Designing an antibody Fv against a MoaD/ThiS family protein

The target is a MoaD/ThiS family protein from an Aerophobetes bacterium.

Target sequence: MKVKVQLRLLKVNDDVEIELKESSTIRHLLEKLVSIYGDDLKKLIYSTRQRFGVMAIVNGERSKLDQKLKHKDELLLILPVVGG

Starting Fv, numbered sequentially along each chain: VH: QVHLQQSGAELMKPGASVKISCKATGYTFTDGILEWVKQRPGHGLEWLGEILPQIGFTHYNEKFKGKATFTTDTSSNTAYMQLSSLTSEDSAVYYCSRFDNSAGEYYWGQGTSVTVSS VL: DIVMTQATPSIPVTPGESVSISCRSNKSPEDEPFYSDFYWFLQRPGQSPRLLIFRVSDRGSGVPDRFSGSGSGTAFTLRISRVEAADVGIYFCLQTDPVQATFGAGTKLELK

Predicted complex (target, then binder):
């Protein structure tokens, strides 16, 4: 299956289509994106304590890591965190 | 230096709509999520949902879908919450709030009292 | 849905005492470690809430070290050593995950 991903992160700002196995979850997508964009994305997604990171929006709704994706799902990955 | 300034108290009749504001200063308004919270005596604090002003994304507590609507005006650094079809259950203090994880700060507006009388 | 329980509605204290405030969840933040968090707040009479603790145990900016948070699984504790008069008010916990946020009902700390 294929999903469309909008990346709106600090150093990673891109629109991509990603091919995934059937029954893939958001966790699987994030792992694949890290393999493509490397450490810059990994540090944003996997922050210290795992309670800070990228906001994932699937078809306009907030999502959890174990949510299964469907063919032609549209994802937005965006950093909601601000510097103070 | 971060400050969330809310609009003043509202006295409303059942069935009306009200729109309250939250003006943000001391940070880049389009950076990060702004939240809305309801506080009633006897019912504690209830999270109403959030808005990301950068893209206008909203996410609502299911209980309040159709009751509350969030918008922003980025030219004035102001968030708005509209409550529709007011009933006595909507009488509460409403807060806007924002967590900054890197600063370890949770900012709250001063609260806006909404009173719905029949 | 996340349900937060603060079983004790009020705790009377004498200044200088230490006190613990408990919060229980039906769902561990560890079940969704990505985007989840756990907080403690103090609301003094007539004021907005103030952050005390985030990430279970991290103190907020400017929060004295006599406030400490701990917890694991579904049980969480805020400890206040050497309570002061300024510590009176309502303490509540908050748990968040990517799709929801739920407050505890609060525990009032009051002077004897």

Every effect described here comes from comparing predicted complexes, so structures and outcomes alike are computed rather than measured.

What happens when the starting design, our first baseline, takes heavy-chain I33P in CDR-H1 and Q54S in CDR-H2? Predicted affinity is far lower. Ile33 originally rests against target Met55, while Gln54 only grazes target Ile78 and Leu79. The variant cannot be placed reliably on the target. Proline removes a backbone NH and restricts the chain's shape, which may disturb CDR-H1.

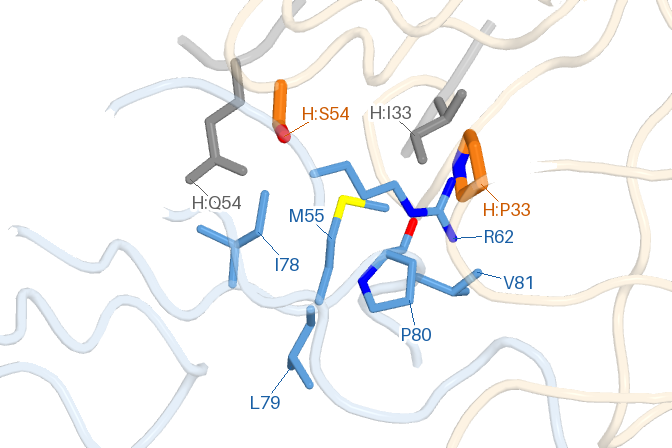
Heavy-chain I33P and Q54S near target Met55, Ile78 and Leu79, with old side chains gray, new ones orange and target residues blue. Only one of the repeated predictions is pictured each time, with dashes for its possible hydrogen bonds; the text follows the consensus of the predictions, so the two can differ.

How do two tyrosines fare, heavy-chain N101Y in CDR-H3 and light-chain E32Y in CDR-L1? They come out far behind in the prediction, with no dependable binding geometry. In the baseline, Asn101 lies against target Phe52, and Glu32 hydrogen-bonds to the backbone of target Leu65, close to the similarly charged Asp66. Either ring might be too bulky.

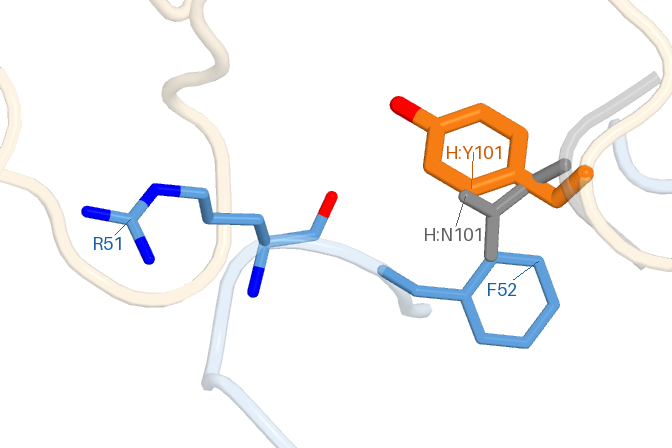
Heavy-chain N101Y overlaid on the baseline's pose, beside target Arg51 and Phe52.

What about heavy-chain H59K in CDR-H2 with light-chain P33T in CDR-L1? Predicted affinity is again far lower, and the variant's position is uncertain. His59 sits against target Arg62, where lysine could bring charge repulsion. Pro33 hardly reaches target Gln50 and Arg51, but replacing it may loosen the loop.

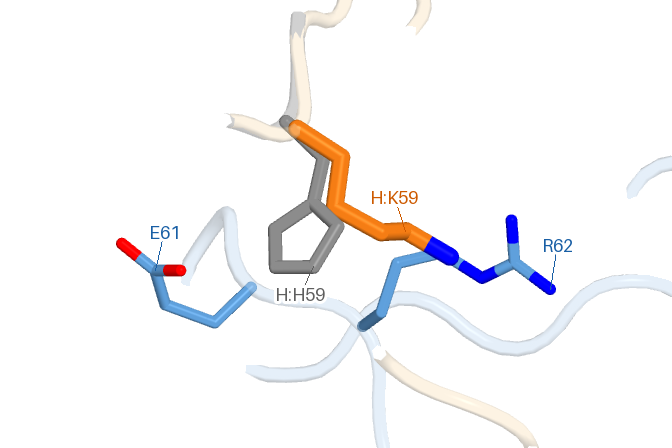
Heavy-chain H59K overlaid on the baseline's pose, beside target Glu61 and Arg62.

Where do light-chain P29L and Y39W, both in CDR-L1, leave the design? They come out ahead in the prediction and become part of the baseline. Neither old residue has a consistent target contact, nor does Leu29, but Trp39 reaches target Phe52. Its larger ring plausibly covers more of that hydrophobic side chain, although the changes are not tested apart. Heavy-chain Glu35 also meets Phe52, and light-chain Lys27 no longer sits close to the like charge of target Lys64.

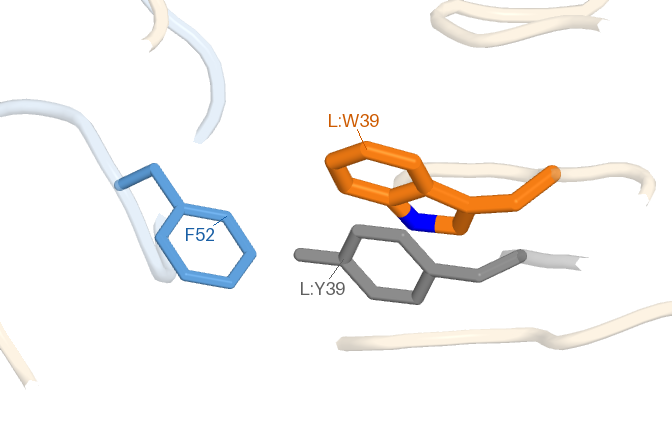
Light-chain Y39W beside target Phe52.

What follows from heavy-chain F57L in CDR-H2 and light-chain P98D in CDR-L3? The pair falls far behind in the prediction and yields no trustworthy pose. Phe57 spans target Met55, Ile57, Glu61 and Arg62, a surface that leucine may be too small to cover. Pro98 touches target Gln50 and forms backbone hydrogen bonds with target Arg51 and Arg62, which could depend on its rigidity.

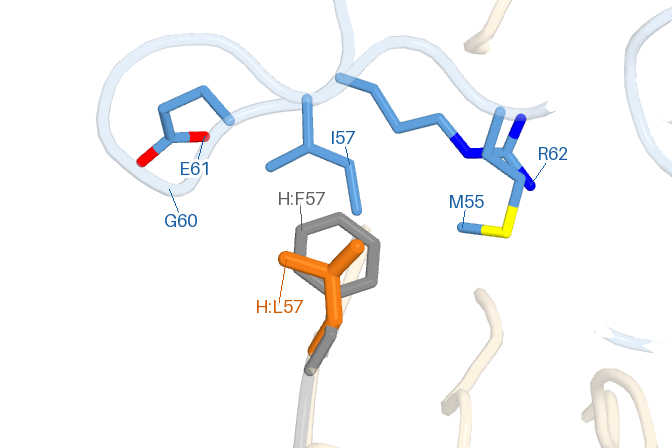
Heavy-chain F57L overlaid on the baseline's pose, among target Met55, Ile57, Glu61 and Arg62.

How does the design respond to heavy-chain L52M in CDR-H2 and light-chain D97E in CDR-L3? Predicted affinity is lower. Met52 keeps leucine's contacts with target Met55 and Pro80 and adds Ile78. Glu97 keeps aspartate's backbone hydrogen bond with target Arg51 and salt bridge to target Lys64. These contacts do not explain the decline, though longer, more flexible side chains may cost more to hold still.

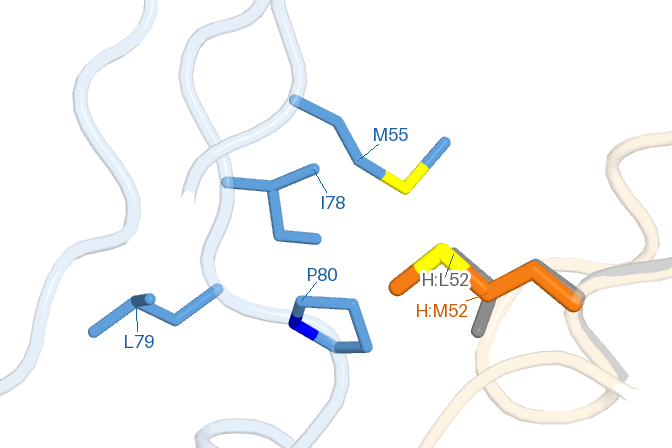
Heavy-chain L52M beside target Met55, Ile78 and Pro80.

What is the effect of heavy-chain D31E in CDR-H1 with light-chain E32S in CDR-L1? This variant comes out behind in the prediction. Asp31 hydrogen-bonds to the backbone of target Gly83, whereas Glu31 simply leans on Val81. Ser32 gives up glutamate's salt bridge to target Arg27 and its contact with Leu65. Either lost polar interaction could contribute.

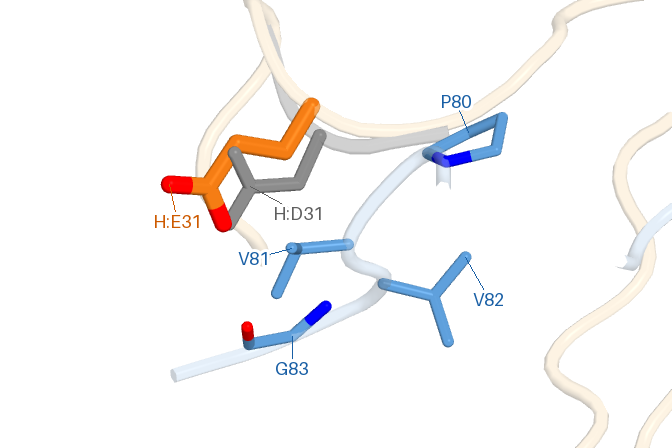
Heavy-chain D31E beside target Pro80, Val81, Val82 and Gly83.

What do heavy-chain I33L in CDR-H1 and R98V at the base of CDR-H3 bring? Predicted affinity is higher, and both changes join the baseline. Leu33 retains isoleucine's contact with target Met55 and also reaches Phe52 and Pro80. Val98 meets target Val82, where arginine had no lasting contact, and heavy-chain Tyr27 now touches Val82 too. Together, the changes appear to give these nonpolar target residues a better-fitting hydrophobic surface.

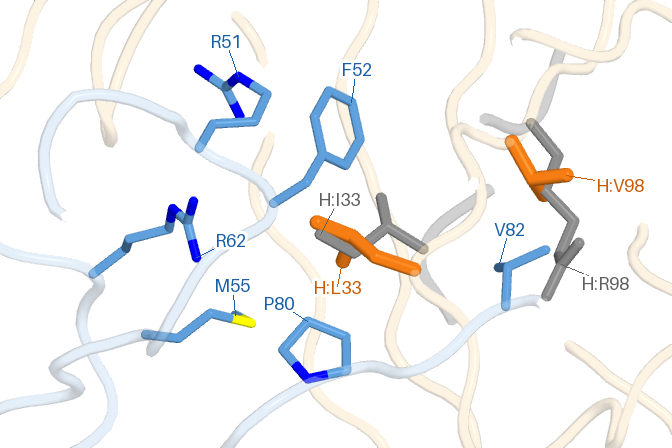
Heavy-chain I33L and R98V with target Phe52, Met55, Pro80 and Val82.

What comes of heavy-chain F99Y in CDR-H3 and light-chain D97Y in CDR-L3? The prediction puts them behind the baseline. Tyr99 stays against target Phe52, as phenylalanine does. Tyr97, however, loses both the salt bridge to target Lys64 and the backbone hydrogen bond with target Arg51. That loss is a plausible cause, though charge cannot be the whole story, since the glutamate variant also trails.

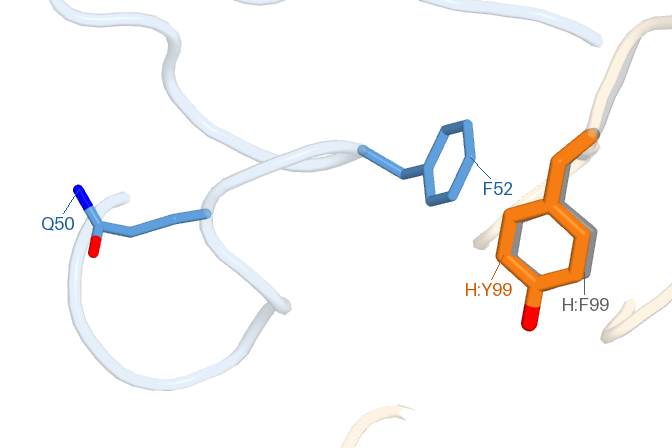
Heavy-chain F99Y beside target Gln50 and Phe52.

How do heavy-chain N101V in CDR-H3 and light-chain F34L in CDR-L1 compare? Predicted affinity is about the same, so the baseline stays. Asn101 has no persistent contact in this baseline, while Val101 touches target Thr48 and Phe52. Leu34 keeps phenylalanine's contact with target Leu65, adds Ile45 and Tyr46, and forms a backbone hydrogen bond with Gln50. Extra contacts alone do not ensure a better prediction.

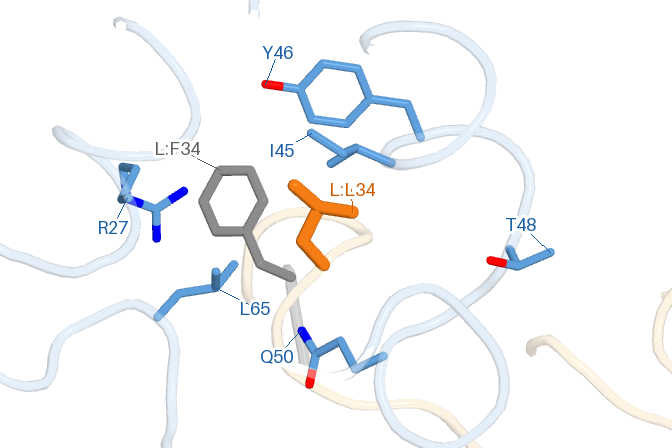
Light-chain F34L among target Ile45, Tyr46, Gln50 and Leu65.

What if the heavy chain takes E50R in CDR-H2 and D100T in CDR-H3? Predicted affinity is far lower, and no convincing pose emerges. Glu50 forms salt bridges with target Arg51 and Arg62, so arginine would replace attraction with repulsion. Asp100 lies against target Val82, and its replacement may also matter.

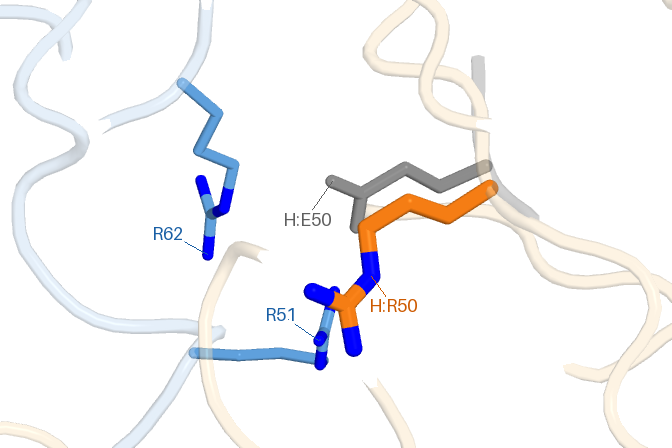
Heavy-chain E50R overlaid on the baseline's pose, beside target Arg51 and Arg62.

Where does the design stand with heavy-chain Y27F in CDR-H1 and Q54L in CDR-H2? It comes out behind in the prediction. Phe27 preserves tyrosine's contact with target Val82, but Leu54 only brushes Ile78, against which glutamine sits closely. Heavy-chain Tyr106 also loses touch with target Phe52. A more hydrophobic side chain need not fit a hydrophobic neighbour better.

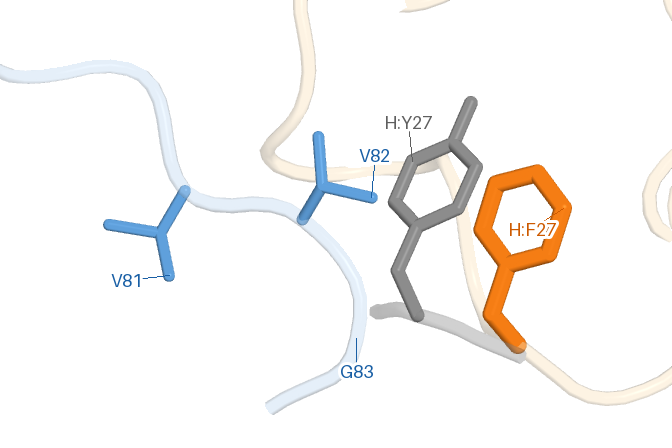
Heavy-chain Y27F beside target Val81, Val82 and Gly83.

What about heavy-chain E50Y in CDR-H2 with D100I in CDR-H3? The variant lands far behind in the prediction and cannot be positioned with confidence. Tyrosine cannot reproduce Glu50's salt bridges to target Arg51 and Arg62. Both replacements tried at position 50 remove its negative charge, but both accompany a change to Asp100, beside target Val82, so the effects remain entangled.

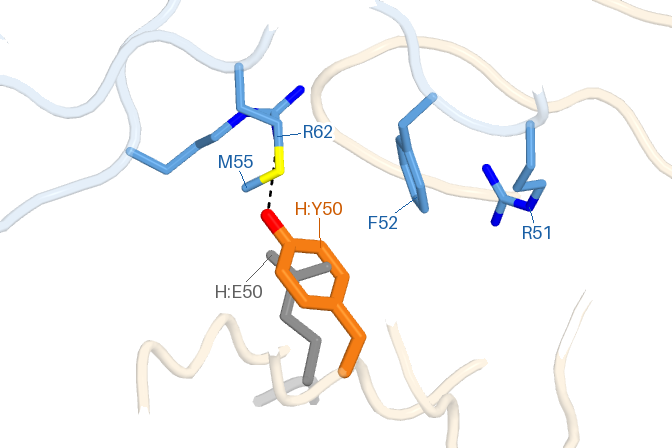
Heavy-chain E50Y among target Arg51, Phe52, Met55 and Arg62.

How does heavy-chain G32N in CDR-H1 combine with light-chain E32D in CDR-L1? Predicted affinity is far lower. Gly32 only skims the target's tail, whereas Asn32 presses against Val81 and Val82 and hydrogen-bonds to their backbone. Asp32 forms a salt bridge to target Arg27, which Glu32 lacks in this baseline. These gains leave the result unexplained, although heavy-chain Gln54 loses target Ile78 and heavy-chain Tyr106 loses target Phe52.

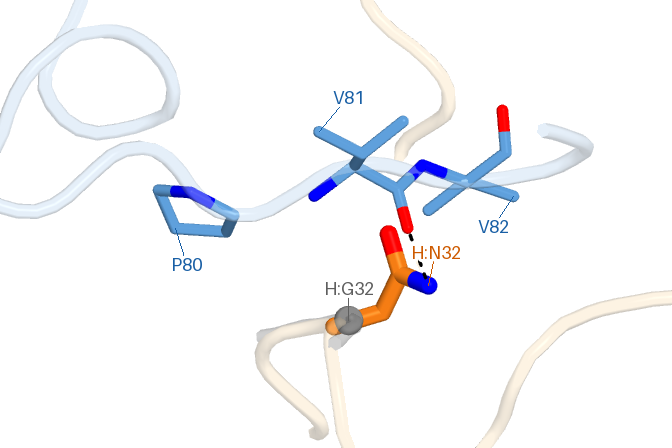
Heavy-chain G32N beside target Pro80, Val81 and Val82.

What do light-chain Y35F and S36W do in CDR-L1? The variant comes out roughly level in the prediction and is not carried forward. Phe35 lacks tyrosine's hydrogen bond to target Arg27, but keeps Leu65 and adds Leu30. Ser36 has no regular target contact, and Trp36 merely grazes target Arg49 and Gln50. The hydroxyl of Tyr35 seems dispensable in this combination.

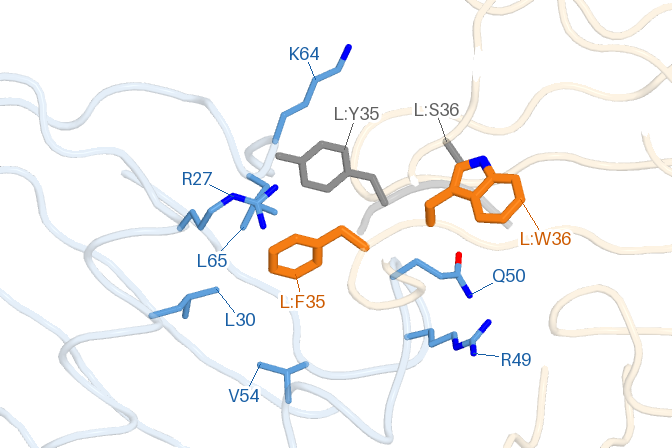
Light-chain Y35F and S36W near target Arg27, Leu30, Arg49, Gln50 and Leu65.

What happens with heavy-chain T28F and L33Y, both in CDR-H1? They come out far behind in the prediction. Thr28 just reaches target Val81, while Phe28 finds no stable partner. Tyr33 keeps leucine's contacts with target Phe52 and Pro80 but exchanges Met55 for Val82. Together with the earlier proline variant, this suggests that position 33 suits a medium-sized, branched aliphatic side chain.

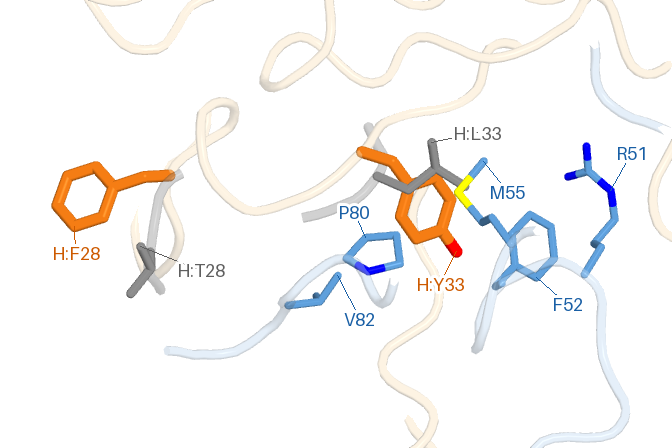
Heavy-chain L33Y and T28F with target Phe52, Met55, Pro80 and Val82.

How do light-chain D37E and F38L in CDR-L1 fare? Predicted affinity is higher, and the baseline takes both changes. Asp37 scarcely reaches target Arg49 and Gln50, while the longer Glu37 settles against Gln50. Neither residue at position 38 holds a target contact, so any effect there is probably indirect. Light-chain Tyr35 loses target Arg27 and Leu65, suggesting that the loop shifts.

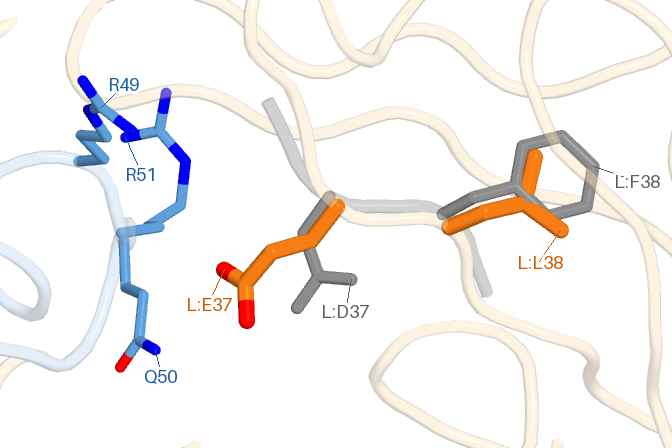
Light-chain D37E and F38L near target Arg49, Gln50 and Arg51.

What results from two glutamines, heavy-chain F99Q in CDR-H3 and light-chain E32Q in CDR-L1? Predicted affinity is far lower. Gln99 gives up phenylalanine's contact with target Phe52 and only brushes Val82. In this baseline, Glu32 forms salt bridges to target Arg27 and Arg49, whereas neutral Gln32 only skims Arg27 and Leu65. The lost aromatic contact and the lost charge pairing could each contribute.

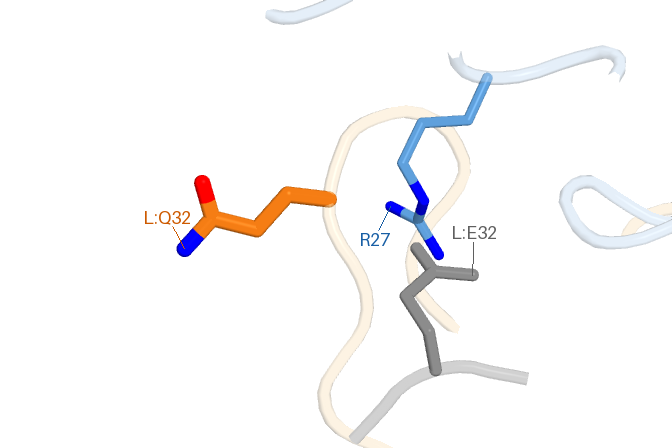
Light-chain E32Q beside target Arg27, with the baseline binder overlaid on the variant's pose.

The best design overall carries heavy-chain I33L and R98V with light-chain P29L, D37E, F38L and Y39W. It comes out far ahead of the start in the prediction, and its interface is modelled with confidence.

Final sequence: VH: QVHLQQSGAELMKPGASVKISCKATGYTFTDGLLEWVKQRPGHGLEWLGEILPQIGFTHYNEKFKGKATFTTDTSSNTAYMQLSSLTSEDSAVYYCSVFDNSAGEYYWGQGTSVTVSS VL: DIVMTQATPSIPVTPGESVSISCRSNKSLEDEPFYSELWWFLQRPGQSPRLLIFRVSDRGSGVPDRFSGSGSGTAFTLRISRVEAADVGIYFCLQTDPVQATFGAGTKLELK

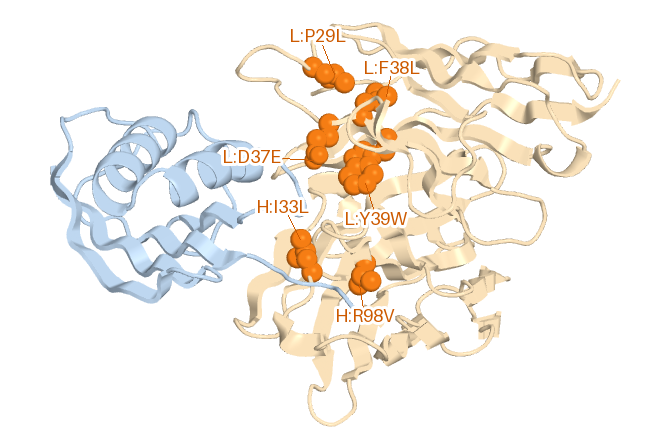
The whole final complex, with the target pale blue, the binder pale orange and side chains that differ from the start as orange spheres.

What does this target want from a binder? The predictions favor close nonpolar packing around target Phe52, with aromatic rings at light-chain Trp39 and heavy-chain Phe99 and Tyr106, and the aliphatic heavy-chain Leu33 reaching across to Met55 and Pro80. Heavy-chain Leu52, Ile55 and Phe57 cover the target's strand residues Met55, Ile57 and Ile78, while heavy-chain Tyr27 and the small, hydrophobic Val98 meet Val82 in its tail.

The predictions also favor acidic partners for the target's basic residues: heavy-chain Glu50 for Arg51 and Arg62, light-chain Asp97 for Lys64, and light-chain Glu32 for Arg27 and Arg49. Length appears to matter alongside charge, since variants that swap aspartate and glutamate at light-chain 32 or 97 fall behind, while the variant with light-chain Glu37 against target Gln50 moves ahead.

They disfavor removing those charges, placing positive side chains near target Arg62, putting proline or tyrosine at heavy-chain 33, and shrinking the aromatic residues at heavy-chain 57 and 99. Because every trial pairs its changes, these single-position preferences remain inferences from the predictions.